We start with a 71-residue helical minibinder, modelled against an MmcQ/YjbR family DNA-binding protein. It sat with its fourth helix, the loop before it and the end of its third helix against the target. Every structure and binding effect here was computed, and nothing was measured.

The target: MTDEDLISLALGLPEAAESSHFGTRDFRVRGKIFMTLRGPDFCVVKLTPDQQQMASAVMPRHVAAVPGSWGLKGWTRLFHRDAGNEEIKRLLRQAWRNVAPKSMALPED

The starting binder: SDAEDRAAYRLALRNVSRPKPSLEQLEIMRRGFKWARDNGIDFSSVYNSQGFDTPDDMIDRLDATVEEARQ

Predicted starting complex, target first:
Amino acid sequence: MTDEDLISLALGLPEAAESSHFGTRDFRVRGKIFMTLRGPDFCVVKLTPDQQQMASAVMPRHVAAVPGSWGLKGWTRLFHRDAGNEEIKRLLRQAWRNVAPKSMALPED
Amino acid sequence: SDAEDRAAYRLALRNVSRPKPSLEQLEIMRRGFKWARDNGIDFSSVYNSQGFDTPDDMIDRLDATVEEARQ
């Protein structure tokens, strides 16, 4: 998945907005970050620890926890450039769902 | 000193939303926000605006950002 495709998917989610922190581009819903453009070749998404463990097992070459305490909270590196578009899209939609208000609907594809 | 730390906090407040902070600005922010946290200063409007729920979360991300900028 290209960086442009990733950004388009993130901004296509309900009420998603781009912002930044300390010079790092981030993507938020209602002020809560669900994705950051952290590395030159990866993004970081907010998964639950269980979702992170599952994704890491299924896609071990494309998914890894952020090192340290952030990874323990579920923040997860996605090496999206070499990964399938549908897999990254699914993980991005999970990240949005994790931080968005429960009352906010997420339409199916 | 405390006066230097307080001055760093005031500069941190001015620079926290800069789109491309320099390494020096990042280090000043780290110093100022750590001082504010350690002294029980309420800066929740700041760390919330930066996407964080707690002062420790913002400071941890800022620490990582400084280390990345040094490489």
């Amino acid at each position: 998945m290209t960086d442009e495709d990733l950004i388009s998917l993130a901004l296509g989610l309900p009420e998603a907005a781009e912002s930044s922190h300390f010079g790092t581009r981030d993507f938020r819903v209602r002020g809560k970050i669900f994705m950051t453009l952290r590395g030159p070749d990866f993004c970081v998404v907010k998964l639950t620890p269980d979702q992170q463990q599952m994704a890491s097992a299924v896609m071990p070459r494309h998914v890894a926890a952020v090192p340290g305490s952030w990874g323990l909270k579920g923040w997860t590196r996605l090496f999206h450039r070499d990964a399938g578009n549908e897999e990254i899209k699914r993980l991005l939609r999970q990240a949005w769902r994790n931080v968005a208000p429960k009352s906010m609907a997420l339409p199916e594809d | 000193s405390d006066a230097e730390d307080r001055a760093a906090y005031r500069l941190a407040l001015r620079n926290v939303s800069r789109p491309k902070p320099s390494l020096e600005q990042l280090e000043i922010m780290r110093r100022g926000f750590k001082w504010a946290r350690d002294n029980g200063i309420d800066f929740s409007s700041v760390y919330n605006s930066q996407g964080f729920d707690t002062p420790d979360d913002m400071i941890d991300r800022l620490d990582a950002t400084v280390e990345e900028a040094r490489q």

The interface centred on F22, in a target loop, which was surrounded by the binder's P21, F52, M58, R61, L62 and T65. Binder F52 also lay against the target's H21 and W70. Around this core, binder D53, D57 and E68 formed salt bridges with target K32, K73 and R38, respectively, while the backbone of binder S49 and Q50 hydrogen-bonded to target R28.

The first mutant was V16L+M29Y+Q50Y+R61A, and predicted affinity decreased. The changes enlarged V16 and M29, which had only grazed target F22, put a ring at binder position 50, and removed most of the arginine that had rested on F22. No reliable pose emerged, so crowding and lost packing are only possible explanations.

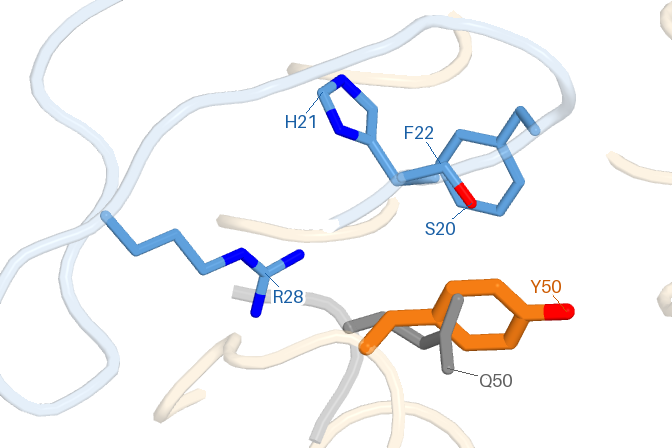
The binder's Q50Y change beside target S20, H21, F22 and R28, with the old side chain in gray, the new one in orange and target residues in blue. Throughout, dashed lines are the polar contacts of just the one model drawn; only those that persist from model to model count as bonds in the text.

With D57Y+M58I+D60N+T65S, predicted affinity fell sharply from that of the start. Binder D57 had leaned on target W70 while pairing with K73, and tyrosine cannot supply that charge. Binder M58 and T65 had both touched target F22. The mutant could not be placed with confidence, but it may have weakened the core and a salt bridge together.

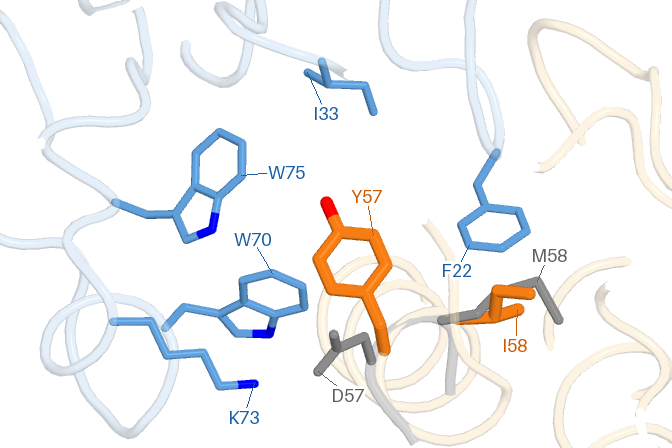
D57Y and M58I, laid onto the earlier pose, near target F22, W70 and K73.

M29G+L62A produced a large decrease in predicted affinity. Binder L62 had rested against target F22, and M29 had brushed it. Trimming both probably hollowed out the ring's seat, and glycine may also have loosened the binder's second helix, although there was no dependable pose to confirm either idea.

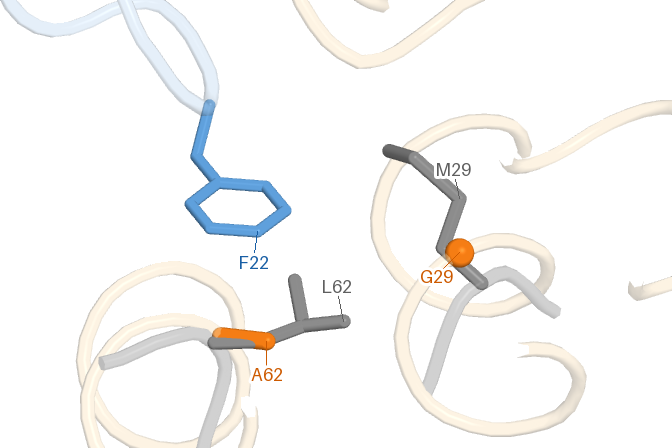
L62A and M29G around target F22.

Next came L26M+L62I, for which predicted affinity decreased. Binder M26 reached target F22 better than leucine had, I62 kept its contact with the ring, and binder P19 gained a backbone hydrogen bond with target G23. However, binder T65 came away from F22. With gains alongside that loss, the contacts do not readily explain the result.

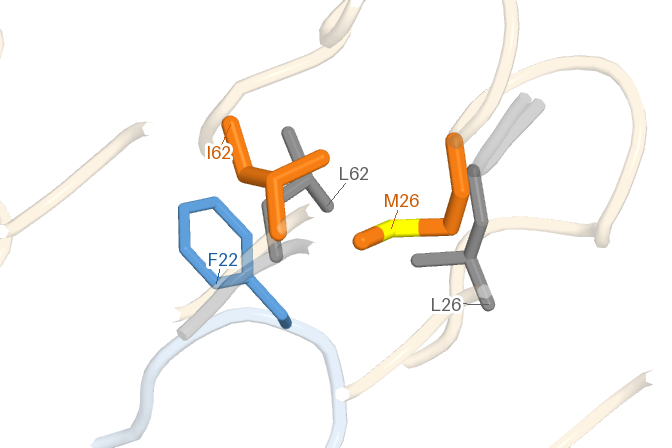
L62I and L26M beside target F22.

For F52T+D57T+R61S+E68D, predicted affinity dropped steeply. The changes removed the binder ring that had spanned target H21, F22 and W70, took away the charge facing target K73, and shortened the side chains facing target R38. The new pose was uncertain, and any of these losses could have mattered.

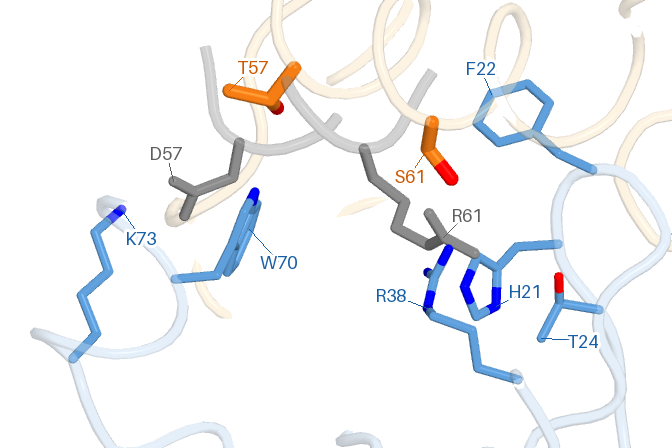
R61S and D57T, with target F22, R38, W70 and K73.

The mutant P21V+Q50D+G51Q+D60M lowered predicted affinity. The binder shifted, with its new D50 pairing with target K32 and its Q51 reaching target W70 and W75. In exchange, binder D53 lost K32, S49 lost its hydrogen bond to target R28, F52 left target F22, and V21 made only faint contact there. The new contacts apparently did not repay the ones they displaced.

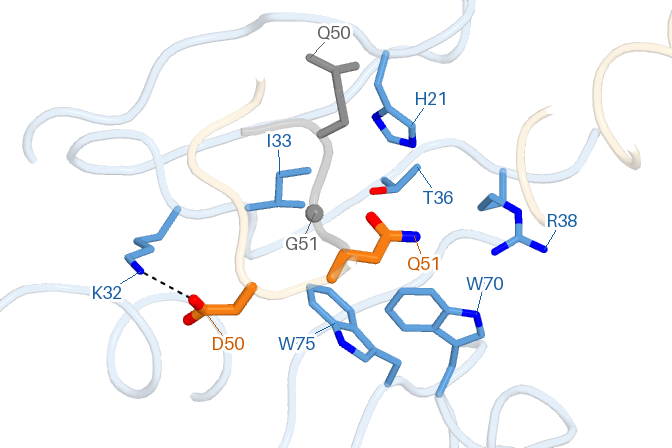
G51Q and Q50D near target K32, W70 and W75, with the old binder laid onto the new pose.

L26M+N48E+F52W+R61K decreased predicted affinity by a wide margin. Two of these changes look conservative, since binder position 52 stayed aromatic and 61 stayed positive. Tryptophan, though, may have been too bulky for phenylalanine's place among target H21, F22 and W70. Without a trustworthy pose, that remains a guess.

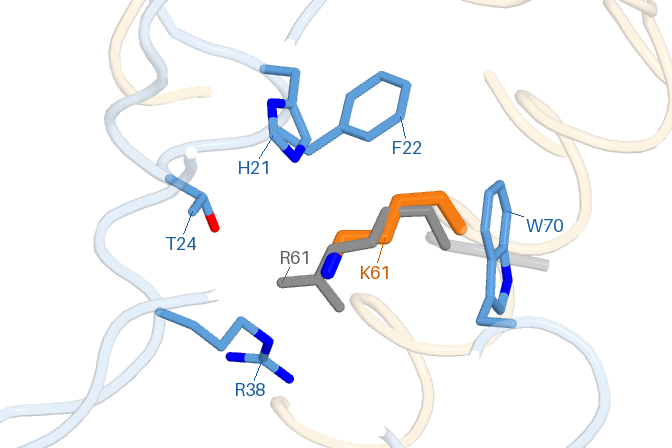
R61K among target H21, F22, R38 and W70.

When the changes were P21V+L26A+M58V+R61K, predicted affinity was again much lower. All the original residues had been on or near target F22. Alanine and valine have less reach than the leucine and methionine they replaced, so the enclosure of the ring plausibly suffered, though the mutant's placement was unresolved.

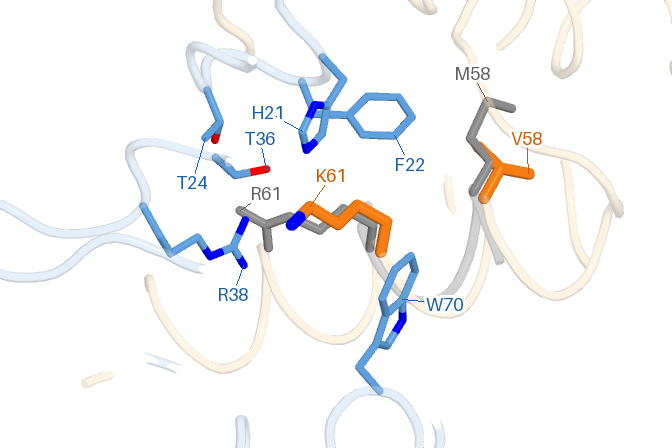
R61K and M58V near target H21, F22, R38 and W70.

G51Y+D53N+D57E+E68M gave a decrease in predicted affinity. It neutralized the binder's partners for target K32 and R38, lengthened the partner for K73, and put a bulky residue in place of a loop glycine. No convincing pose was found; weaker charge pairing is one reasonable reading.

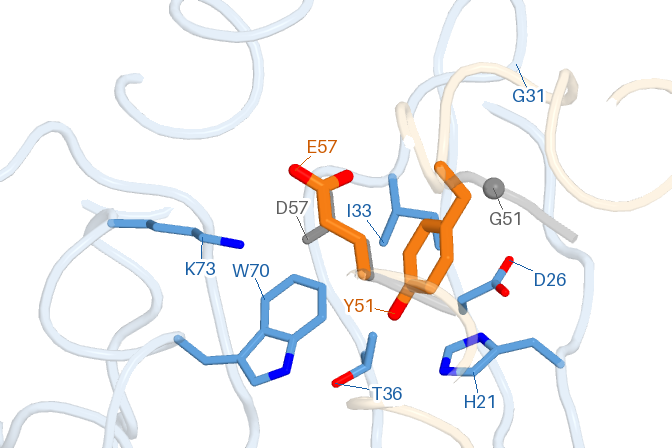
G51Y and D57E, laid onto the earlier pose, with target G31, I33, W70 and K73.

Under Q50D+R61F, predicted affinity went down, leaving the start as the best design so far. Binder R61 had sat close to the like charge of target R38, so a neutral ring might seem well suited to this aromatic patch. But the mutant had no reliable pose, and the contacts cannot tell us which change was costly.

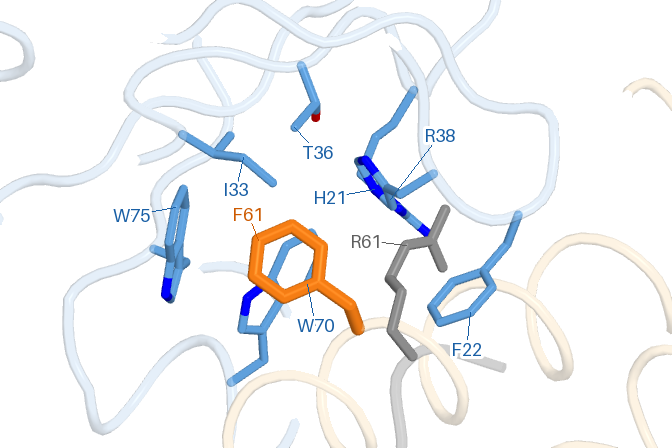
R61F among target H21, F22, R38, W70 and W75.

With R18L+A64Y, predicted affinity increased. Binder A64 had made no lasting contact, whereas the tyrosine reached target W70; L18, like the arginine before it, only skimmed the target. The pose shifted, so that binder Q50 lay against target F22 and hydrogen-bonded to its backbone, and binder G51 replaced S49 as a partner of target R28. Binder F52 gave up F22 and W70. Covering the tryptophan with a new ring may have helped, but neither change was tested alone. Both were carried forward in the best design so far.

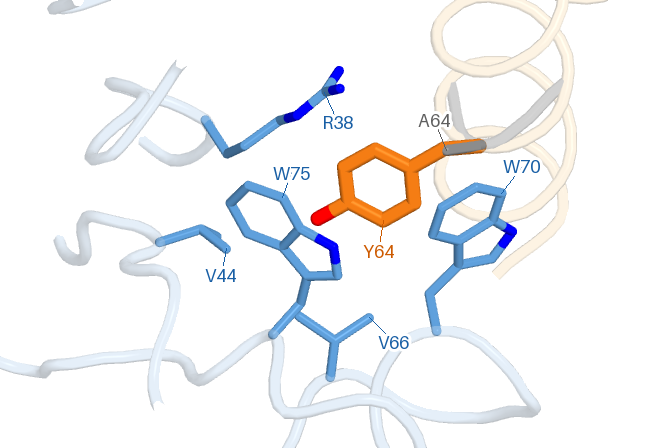
A64Y near target R38, V66, W70 and W75, with the old binder laid onto the new pose.

On that background, V16I+L26I+R61V+Y64M decreased predicted affinity. The isoleucines met target F22 much as their predecessors had, binder V61 touched target H21 and F22 instead of H21 and I33, and M64 lay on target W70 and W75. The clearest loss was elsewhere: binder Q50 no longer packed against F22 or bonded to its backbone, which may have contributed.

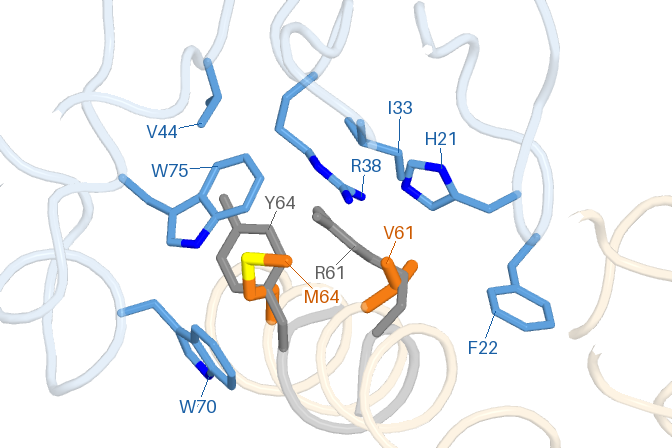
R61V and Y64M with target H21, F22, I33, W70 and W75.

Q50N+R61M also brought predicted affinity below that of the best design so far. The shorter N50 kept the backbone hydrogen bond to target R28 but lost glutamine's hold on target H21 and F22. In a shifted pose, binder M61 settled on F22 and W70, and some starting contacts returned, while binder Y64 left W70. The methionine may have favored a pose that made poor use of the tyrosine.

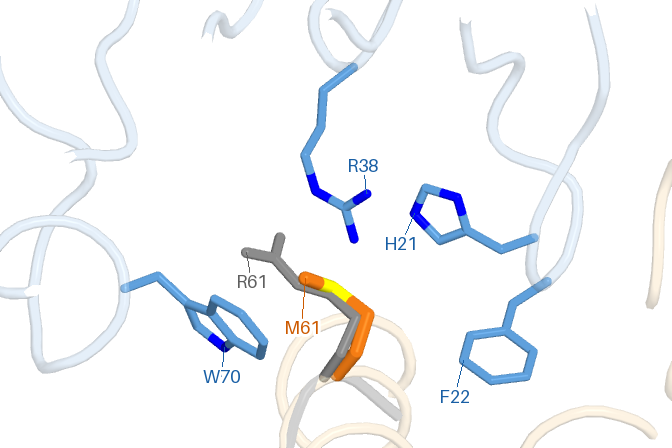
R61M beside target H21, F22, R38 and W70, with the old binder laid onto the new pose.

For P19N+Q50S+R61M+Y64I, predicted affinity rose. Binder position 61 again moved from target H21 and I33 onto F22 and W70. As the pose shifted, binder F52 regained both rings, S49 recovered its hydrogen bond to target R28, and S50 kept the bond glutamine's backbone had made there. Binder N19 and I64 made only glancing contact.

Flexible, uncharged methionine seems suited to lying between aromatic rings near target R38. Yet R61M had also been in the preceding mutant, so any benefit probably depended on the accompanying changes. All four were carried forward in the best design so far.

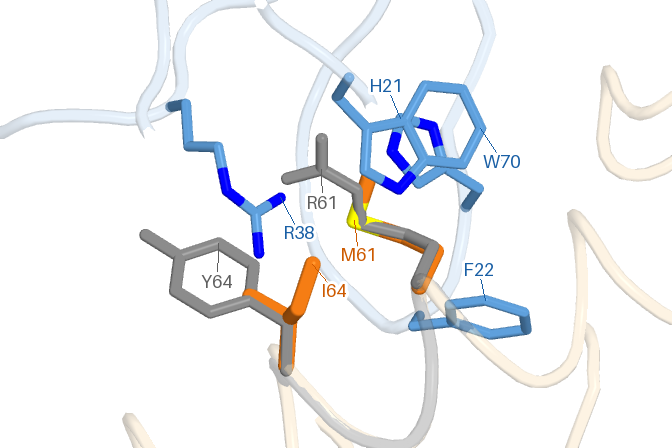
R61M and Y64I near target H21, F22, R38 and W70, with the old binder laid onto the new pose.

From there, S50N+E68L caused a large decrease in predicted affinity. Binder N50 preserved the backbone bond to target R28, and L68 touched target R38 and V66, but leucine could not keep the salt bridge with R38. The binder moved, and its F52 slid from target F22 and W70 onto I33. The glutamate may have helped anchor the pose, although the asparagine could share the blame.

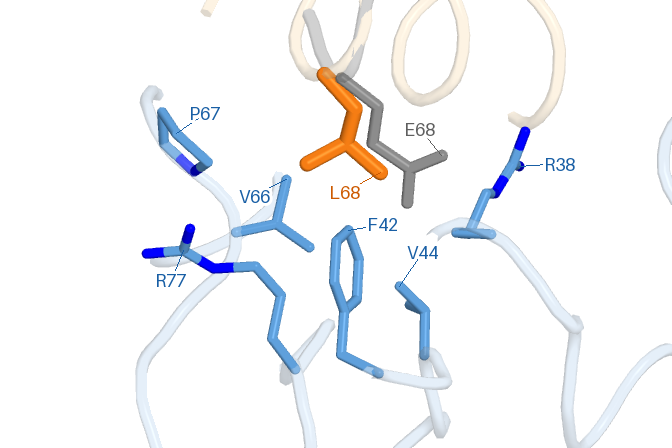
E68L near target R38, V44 and V66, with the old binder laid onto the new pose.

The combination N19D+D57F+M61E+E68K sent predicted affinity far lower. It removed the acid paired with target K73, put a charge where methionine had covered target F22 and W70, and turned the partner of target R38 positive. The pose was too uncertain to inspect, but each of those looks like a chemical mismatch.

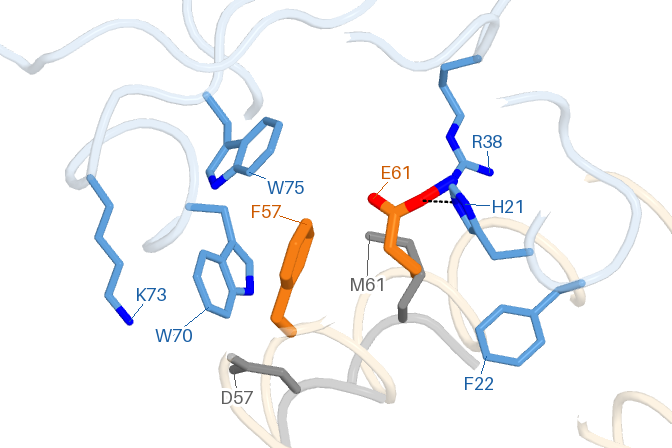
M61E and D57F with target F22, R38, W70 and K73.

With M29F+S50Q+M58F+M61S, predicted affinity decreased greatly. Both new phenylalanines touched target F22, as the methionines had, and Q50 kept the backbone bond to target R28. The small S61, however, scarcely reached the target. Binder F52 lost F22 and W70, and D57 also left W70, though I64 gained it. Stiffer bulk around F22 and a gap at binder position 61 probably disrupted the fit.

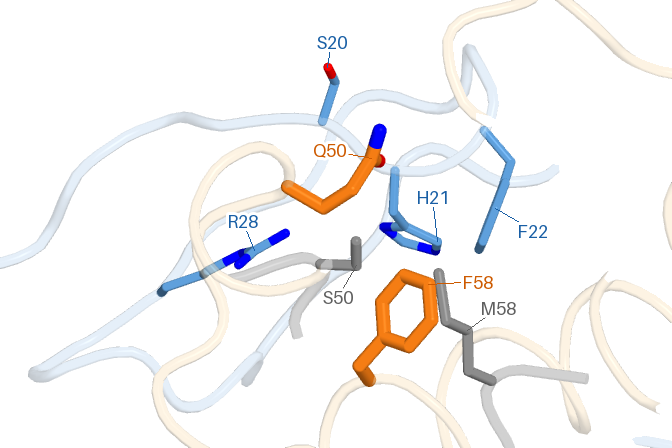
S50Q and M58F beside target S20, H21, F22 and R28.

The best design overall was therefore the start with R18L+P19N+Q50S+R61M+A64I. Its predicted affinity was far higher than the starting design's, and its interface was modelled with confidence.

Its sequence: SDAEDRAAYRLALRNVSLNKPSLEQLEIMRRGFKWARDNGIDFSSVYNSSGFDTPDDMIDMLDITVEEARQ

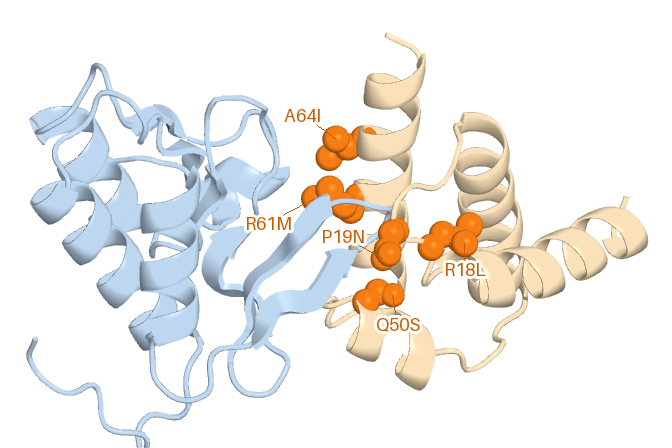
The whole final complex, with the target in pale blue, the binder in pale orange and side chains that differ from the start as orange spheres.

So what does this target want from a binder? The predictions favored a snug, nonpolar enclosure for target F22, built from binder P21, M29, F52, M58, M61 and L62. Within it, phenylalanine at 52 and flexible methionine at 61 also covered target W70. Around that core they favored acids at binder positions 53, 57 and 68, facing target K32, K73 and R38. Target R28 was held by the backbone at binder positions 49 and 50, where small serines sufficed.

Because changes always came in groups, the cautions are inferences. The predictions argued against trimming or crowding the seat for target F22, replacing binder F52, removing or reversing the acidic charges, and putting a very small or acidic residue at binder position 61. They also showed that a new contact was not enough by itself, since a change in one place often cost a contact somewhere else.